Q: The target is an amidohydrolase from Bacillota, possibly only one domain of it, and the binder is a 74-residue minibinder. Here are both chains.
Target: MVVYTNADFISLNEENLTYSVLVEDKGKIAYIGYNTPLCYRDAKVVDLEGKAVLPAVNDLIPVDCKDAGCAVLAVGESADFAVLDKNILKDPTASVEAVYLKGRDTSKSRFPFFHI
Starting binder: QNILKEYEYGLSPEERKIAKEMSKRLSPNQFKEALRIIKESKFDPKDIAILLNRFPPKMFIRLLELRKKLLEQQ

A model of the two together, with the target as the first chain:
């Protein structure tokens, strides 16, 4: 169980809302919203440093998962998301820094050549 | 089928090129929605092209909507 904070989670849900907190439990999104619920206060916290987050899809990143989180960040969906270096709504050239699949960082984000 | 021709009126050459690409990638309903959003907000055609190439149709439309809202708040 991991709480991801300090990011713009661009959910692409029906309301098309952007949230600030996402909780992953067992590879699925257990919560998405604006404040960490008290029931998760003891969970591991990952600070995403104010970055934008999108649902992970093949066309955005090299993800071999044609069904995984392909359109939305929502409770019950797989915790598949890409972390970007800047706000893609202002700059469509924003680069993917990390990819999480089922809440696991699969991008090996310590590789400097991904950042640039 | 001629939905692109119906909506080309008033578009710059660069905007027509992007509309052509959208008509190839999007369903007719998605194309109409995207074009409406773009015309209402006067998006930079280069930014539209980047988003169109990076995202599946549904994500592309949602991102256009969010960008429109962002621009309207400024």
């Amino acid at each position: 169980m991991v709480v991801y904070t300090n990011a713009d989670f661009i959910s692409l849900n029906e309301e098309n809302l952007t949230y600030s907190v996402l909780v992953e439990d067992k590879g699925k999104i257990a919560y998405i919203g604006y404040n960490t619920p008290l029931c998760y206060r003891d969970a591991k916290v990952v600070d995403l440093e104010g970055k934008a987050v999108l649902p992970a899809v093949n066309d955005l990143i090299p993800v071999d998962c044609k069904d995984a989180g392909c359109a939305v960040l929502a409770v019950g969906e797989s915790a598949d998301f890409a972390v970007l270096d800047k706000n893609i709504l202002k700059d469509p050239t924003a680069s993917v820094e990390a990819v999480y699949l089922k809440g696991r960082d699969t991008s090996k984000s310590r590789f400097p050549f991904f950042h640039i | 089928q001629n939905i692109l021709k119906e909506y080309e009126y008033g578009l710059s050459p660069e905007e027509r090129k992007i509309a052509k690409e959208m008509s190839k990638r999007l369903s007719p309903n998605q194309f109409k929605e995207a074009l409406r959003i773009i015309k209402e907000s006067k998006f930079d055609p280069k930014d539209i092209a980047i988003l169109l190439n990076r995202f599946p149709p549904k994500m592309f439309i949602r991102l256009l909507e969010l960008r429109k809202k962002l621009l309207e708040q400024q």
What chemical problem does this site pose?

A: It is mostly greasy, but it is edged with polar groups that need partners. The target offers Leu12, Leu54, Val57, Leu89 and Pro92 for packing. Beside them lie exposed backbone around Leu89 to Ala94, the side chain of Asn16, and acidic Glu14 and Asp67. The starting binder answers with helix 3, helix 4 and the loop between them. A side chain here has to cover grease, satisfy a polar group, or do both. Everything that follows is computed: a structure prediction model supplies the poses and the verdicts, and no assay has tested them.

Q: The starting binder is the first running best. Take R54W + R62W + L66M, with one mutation in helix 3 and two in helix 4. Does this variant leave the binding affinity of the binder intact?

A: No, predicted affinity drops sharply. In the running best, binder Arg54 hydrogen-bonds to the backbone of target Pro92 and Ala94. Arg62 lies against Leu12, Glu14 and Asn16 and bonds to the backbone of Asn13, while Leu66 covers Asn16 and Leu89. For the variant, the model finds no placement it trusts. Tryptophan is bulky and uncharged, so it probably replaces arginine poorly, but the three mutations can't be separated. The running best stays.

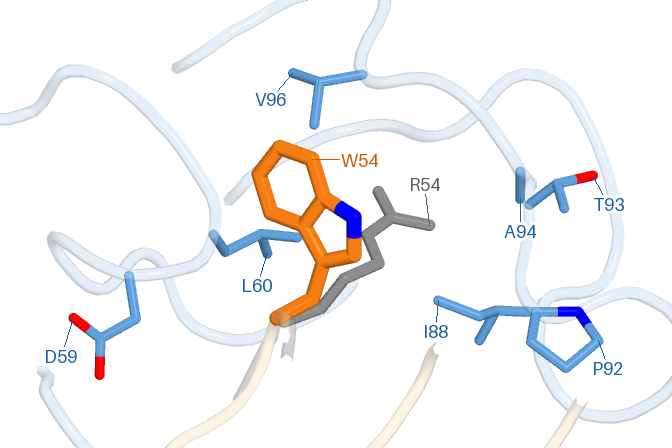
Close-up of R54W, laid onto the earlier design's pose, with the old side chain gray, the new one orange, and target residues including Pro92, Thr93 and Ala94 blue. The close-ups each come from a single predicted structure, whose polar contacts are dashed; the text counts only contacts that most of the models share.

Q: Now R54M alone, in helix 3. Tighter or looser binding?

A: Much looser, by prediction. Arg54's bonds to the backbone of target Pro92 and Ala94 disappear, and Met54 only grazes Val63 and Val96. Elsewhere, binder Glu65 loses its hydrogen bond to Asn16, while Lys24 and Met59 pick up contacts with Lys66 and Cys70. The likely reason is that methionine has length but can't replace arginine's hydrogen bonds. The running best is unchanged.

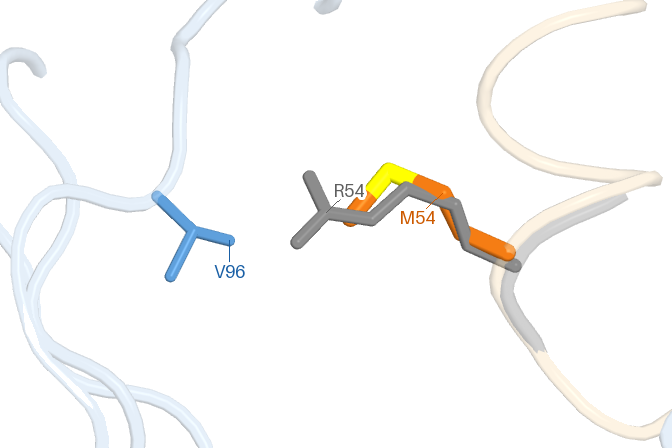
Close-up of R54M, with the old binder laid onto the new pose and target Val96 drawn.

Q: Claim: the L51V + F55L + R62E variant and the running best bind the target about equally. True or false?

A: False; the variant is predicted to bind far worse. Leu51, in helix 3, packs against target Pro92. Phe55, in the loop, covers Leu54, Leu60 and Ile88. Arg62, in helix 4, reaches Leu12, Glu14 and Asn16. The model can't settle on a pose once all three change. R62E puts a negative charge near target Glu14, which may repel it, but the two trimmed greasy side chains could matter as well. Nothing is carried forward.

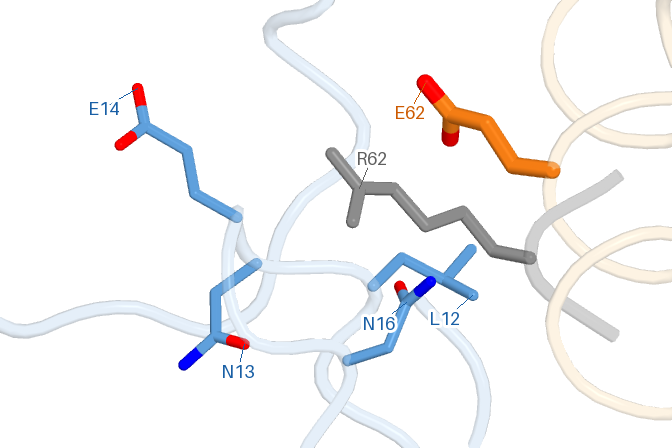
Close-up of R62E, with target Leu12, Asn13, Glu14 and Asn16 drawn.

Q: Can you please tell me, is the R62S variant better, worse, or the same as the running best for binding the target?

A: About the same, by prediction. Arg62 gives up its packing on target Leu12, Glu14 and Asn16 and its side-chain bond to the backbone of Asn13. What survives is the hydrogen bond from the binder's own backbone at position 62 to Asn16. That bond doesn't depend on the arginine side chain, which may be why the small serine is tolerated. The running best keeps Arg62.

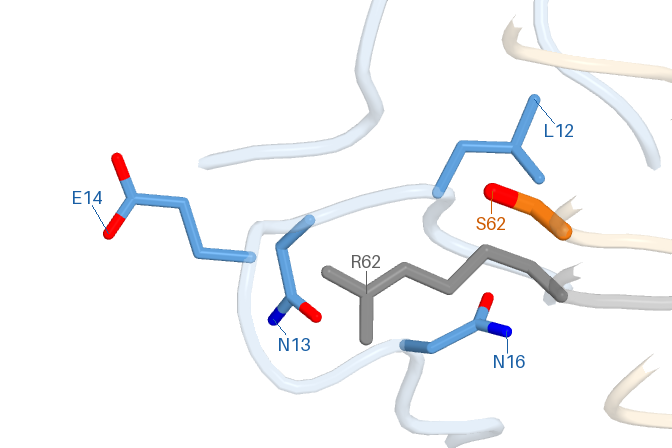
Close-up of R62S, with target Leu12, Asn13, Glu14 and Asn16 drawn.

Q: Next is M59R, near the start of helix 4. Does it leave the binding affinity of the binder intact?

A: No, predicted affinity actually increases. Met59 packs on target Leu12, Val57 and Ala71. Arg59 still covers Leu12, adds Pro55, Gly69 and Ile116, and hydrogen-bonds to the backbone of Pro55. Binder Phe55 also gains contact with Ile116. Arginine probably suits this spot because its long chain can pack while its charged end hydrogen-bonds. M59R joins the running best.

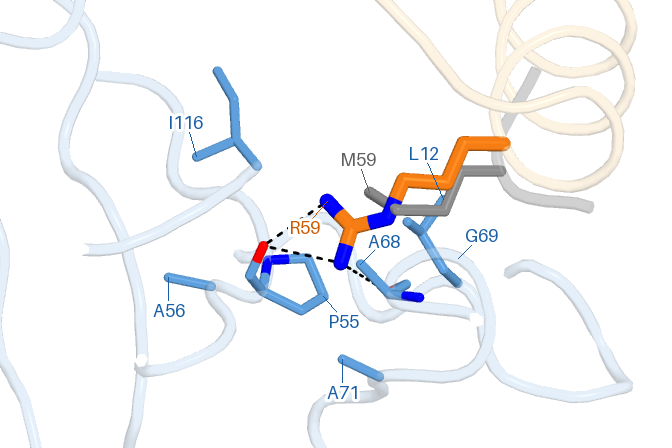
Close-up of M59R, with target Leu12, Pro55, Gly69, Ala71 and Ile116 among the residues drawn.

Q: Tighter or looser binding after K46E, in helix 3?

A: Neither, really, according to the model. Lys46 has no steady contact with the target, and neither does Glu46. The mutation swaps a positive charge for a negative one, but apparently too far from the target to matter much. The running best keeps Lys46.

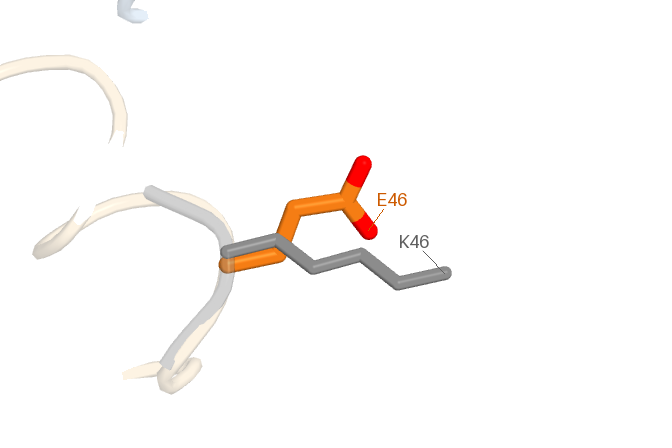
Close-up of K46E, where no target residue is near enough to be drawn.

Q: Claim: the M22E + F31Y + F43M variant, with mutations in helix 1, helix 2 and a loop, binds the target about as well as the running best. True or false?

A: False; the variant is predicted to bind better. Yet none of the three positions has a steady target contact before or after, so the contacts don't explain the gain. Nor can it be assigned to any one mutation. All three join M59R in the running best. In this new design Arg59 bonds to the backbone of both target Pro55 and Ala71, Lys58 lies against Asp67, and Arg67 bonds to the backbone of Leu89 and Lys90.

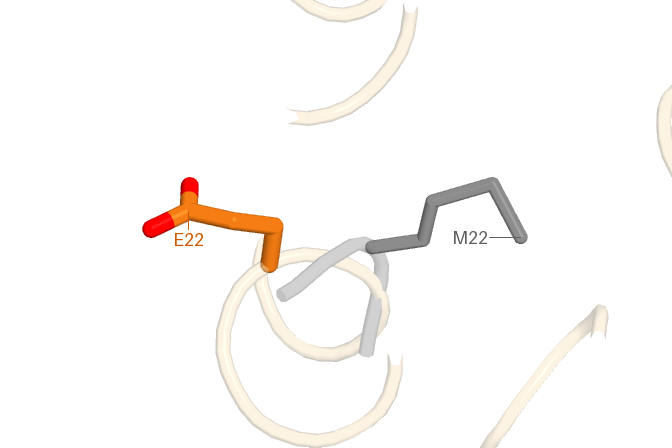
Close-up of M22E, with the old binder laid onto the new pose and no target residue near enough to be drawn.

Q: Can you please tell me, is the F55M + L66F + R67F variant better, worse, or the same as the running best for binding the target?

A: Far worse, by prediction, with no reliable pose. Phe55 had covered target Leu54, Ile88 and Ile116, Leu66 had covered Asn16 and Leu89, and Arg67 had held the backbone of Leu89 and Lys90. Phenylalanine at 67 can't make arginine's side-chain hydrogen bonds, which is one plausible cause among three changes. The running best stands.

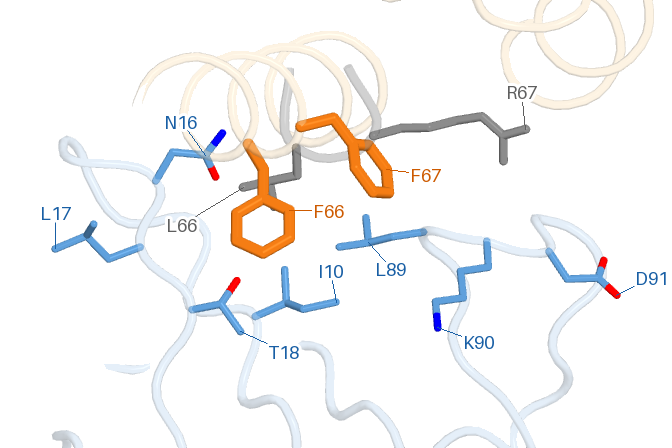
Close-up of L66F and R67F, laid onto the earlier design's pose, with target Asn16, Leu89 and Lys90 among the residues drawn.

Q: Now R67L by itself, in helix 4. Does it leave the binding affinity of the binder intact?

A: No, predicted affinity drops sharply, and the model loses confidence in the whole complex. Arg67's hydrogen bonds to the backbone of target Leu89 and Lys90 are the contacts at stake. Leucine is greasy and can't form them, which probably explains the loss. Here one mutation is enough, so Arg67 stays.

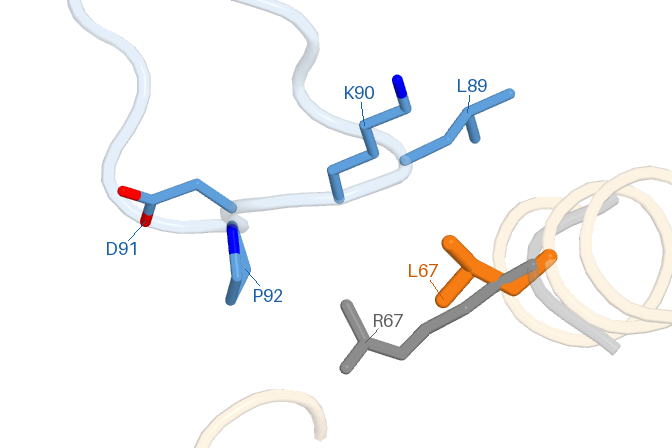
Close-up of R67L, laid onto the earlier design's pose, with target Leu89, Lys90, Asp91 and Pro92 drawn.

Q: Tighter or looser binding after I50V + R62A + L63F?

A: Much looser, by prediction. Val50 still packs on target Pro92, as Ile50 did. Ala62 has no steady contact, so even the backbone bond to Asn16 goes. Phe63 settles on Ile88 and Leu89, where Leu63 only brushed its neighbors. Meanwhile Arg59 loses its packing on Pro55 and Ile116, and Glu65 loses Asn16. The larger phenylalanine may disturb its surroundings, but the group can't be untangled. Nothing carries forward.

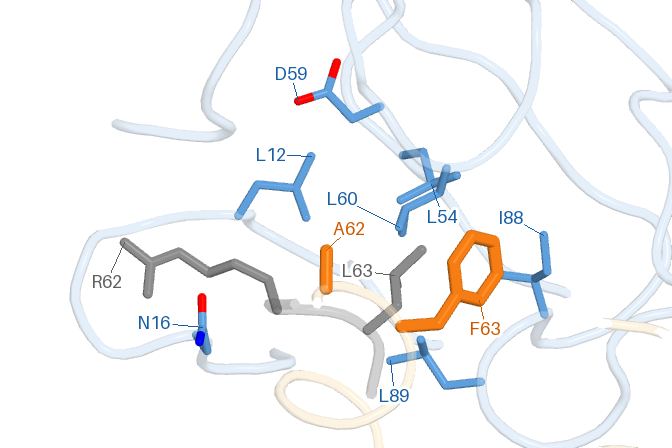
Close-up of L63F and R62A, with target Leu12, Asn16, Ile88 and Leu89 among the residues drawn.

Q: Claim: the K58Y variant, changed in helix 4, and the running best bind the target about equally. True or false?

A: True, about equally, by prediction. Lys58 lies against target Asp67, its opposite in charge. Tyr58 leaves that acid and packs on Cys70 instead. The new aromatic contact may roughly offset the lost one. The running best keeps Lys58.

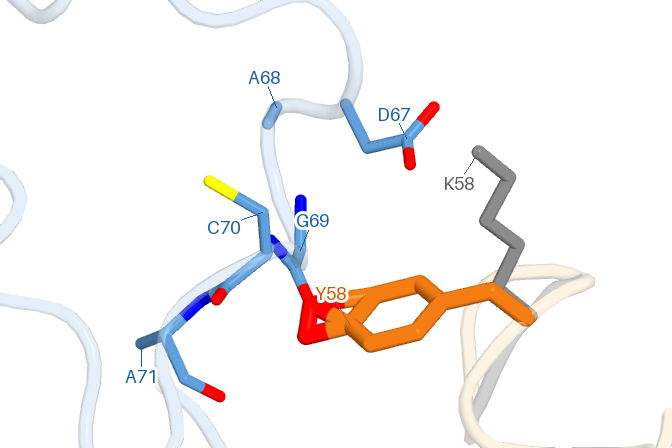
Close-up of K58Y, with target Asp67, Ala68, Gly69, Cys70 and Ala71 drawn.

Q: Can you please tell me, is the F55Y + L63I + E65N variant better, worse, or the same as the running best for binding the target?

A: About the same, by prediction, despite much reshuffling. Tyr55 keeps target Leu54 but loses Ile88 and Ile116. Ile63 packs on Ile88, and Asn65 drops Glu65's bond to Asn16. Arg59 and Arg62 lose some packing, while Leu66 and Leu70 gain contact with Leu17. Those gains may balance the losses. None of the three mutations is kept.

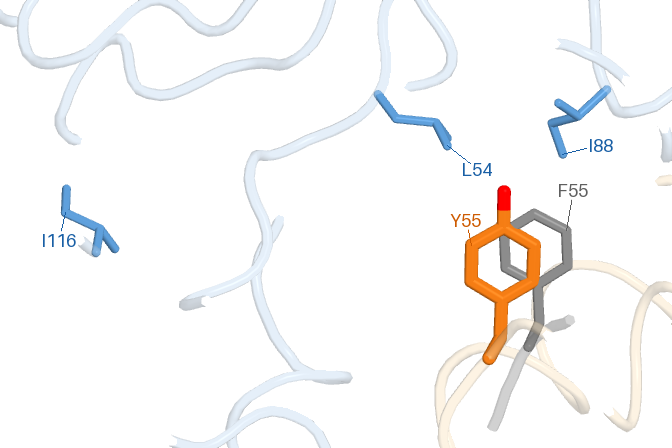
Close-up of F55Y, with target Leu54, Ile88 and Ile116 drawn.

Q: Does E65K, in helix 4, leave the binding affinity of the binder intact?

A: Yes, predicted affinity is essentially intact. Glu65 hydrogen-bonds to target Asn16, whereas Lys65 merely comes near it. Losing that bond costs little in the model, so it seems dispensable here. The running best retains Glu65.

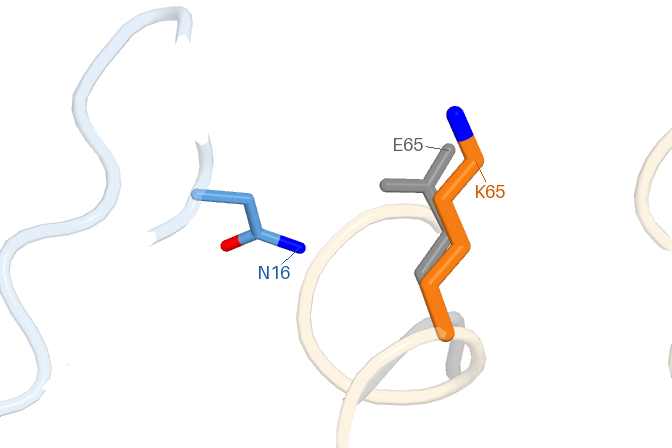
Close-up of E65K, with target Asn16 drawn.

Q: Tighter or looser binding after R54S + R59E + L66K?

A: Much looser, by prediction, with no dependable pose. Arg54 and Arg59 both hold target backbone, at Pro92 and Ala94 and at Pro55 and Ala71, and Leu66 covers Asn16 and Leu89. Serine is too short to stand in for arginine's reach, and R54M alone was already very costly. The other two mutations may add to the damage, but their shares are unknown. The running best is unchanged.

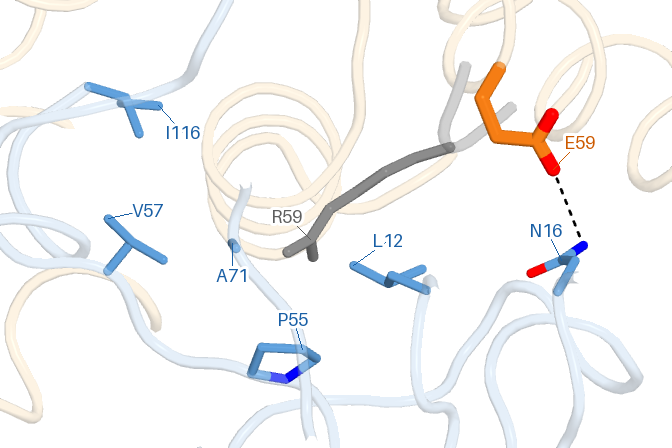
Close-up of R59E, with target Leu12, Pro55, Ala71 and Ile116 among the residues drawn.

Q: Claim: the L63M variant, changed in helix 4, and the running best bind the target about equally. True or false?

A: True, about equally, by prediction. Leu63 only skims target Ile10, Leu12, Leu54 and Leu89, while Met63 packs on Leu12. Next door, Arg62 trades its backbone bond and packing at Asn16 for a side-chain hydrogen bond to the same residue. Both residues at 63 are greasy and similar in size, which fits the small effect. Leu63 stays.

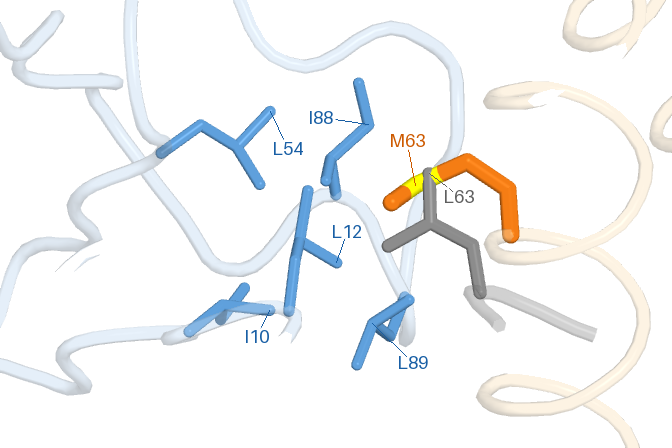
Close-up of L63M, with target Ile10, Leu12, Leu54, Ile88 and Leu89 drawn.

Q: Can you please tell me, is the F55M + K58P + R59K variant better, worse, or the same as the running best for binding the target?

A: Far worse, by prediction, and the model commits to no pose. At stake are Phe55's cover over target Leu54, Ile88 and Ile116, Lys58's contact with Asp67, and Arg59's packing and backbone bonds. Proline often disrupts a helix, so K58P is a suspect, but the other two can't be cleared. The running best stands.

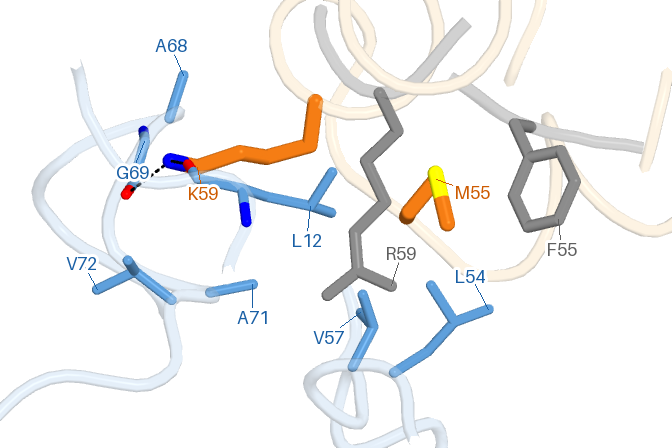
Close-up of R59K and F55M, with target Leu12, Leu54, Val57, Gly69 and Ala71 among the residues drawn.

Q: Which design is the overall best?

A: The one carrying M22E + F31Y + F43M + M59R, which is predicted to bind far better than the starting binder.
Final binder: QNILKEYEYGLSPEERKIAKEESKRLSPNQYKEALRIIKESKMDPKDIAILLNRFPPKRFIRLLELRKKLLEQQ

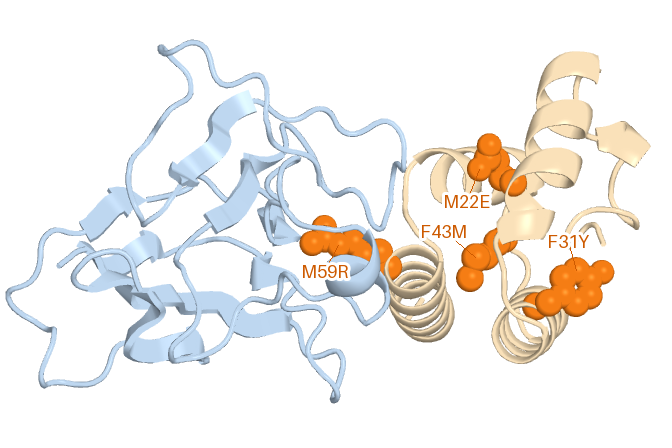
The whole final complex, with the target pale blue, the binder pale orange, and the side chains that differ from the start shown as orange spheres.

Q: What, then, does this target want from a binder?

A: The predictions favor arginines that reach exposed target backbone. Arg54 serves Pro92 and Ala94, and Arg67 serves Leu89 and Lys90; replacing either with a greasy residue is very costly even alone. Arg59 beats methionine by combining packing with bonds to Pro55 and, in the final design, Ala71.

Around them the interface wants grease. Ile50 and Leu51 pack on Pro92, and Leu66 and Leu70 on Leu89. At 55, an aromatic looks the safer choice: tyrosine appears in a tolerated group, leucine and methionine only in failing ones. None of these was tested alone, so that lesson is tentative.

Other positions are more forgiving. Lys46, Lys58, Leu63 and Glu65 each accept at least one single replacement with little predicted change. Position 62 accepts serine, though glutamate, tryptophan and alanine appear only in groups that fare badly.

What the predictions advise against is trading away Arg54 or Arg67. They also urge caution with negative charge at 59 or 62, proline at 58, and several interface changes at once. Finally, the gain from positions 22, 31 and 43 is a reminder that residues away from the target can matter for reasons the contacts don't reveal.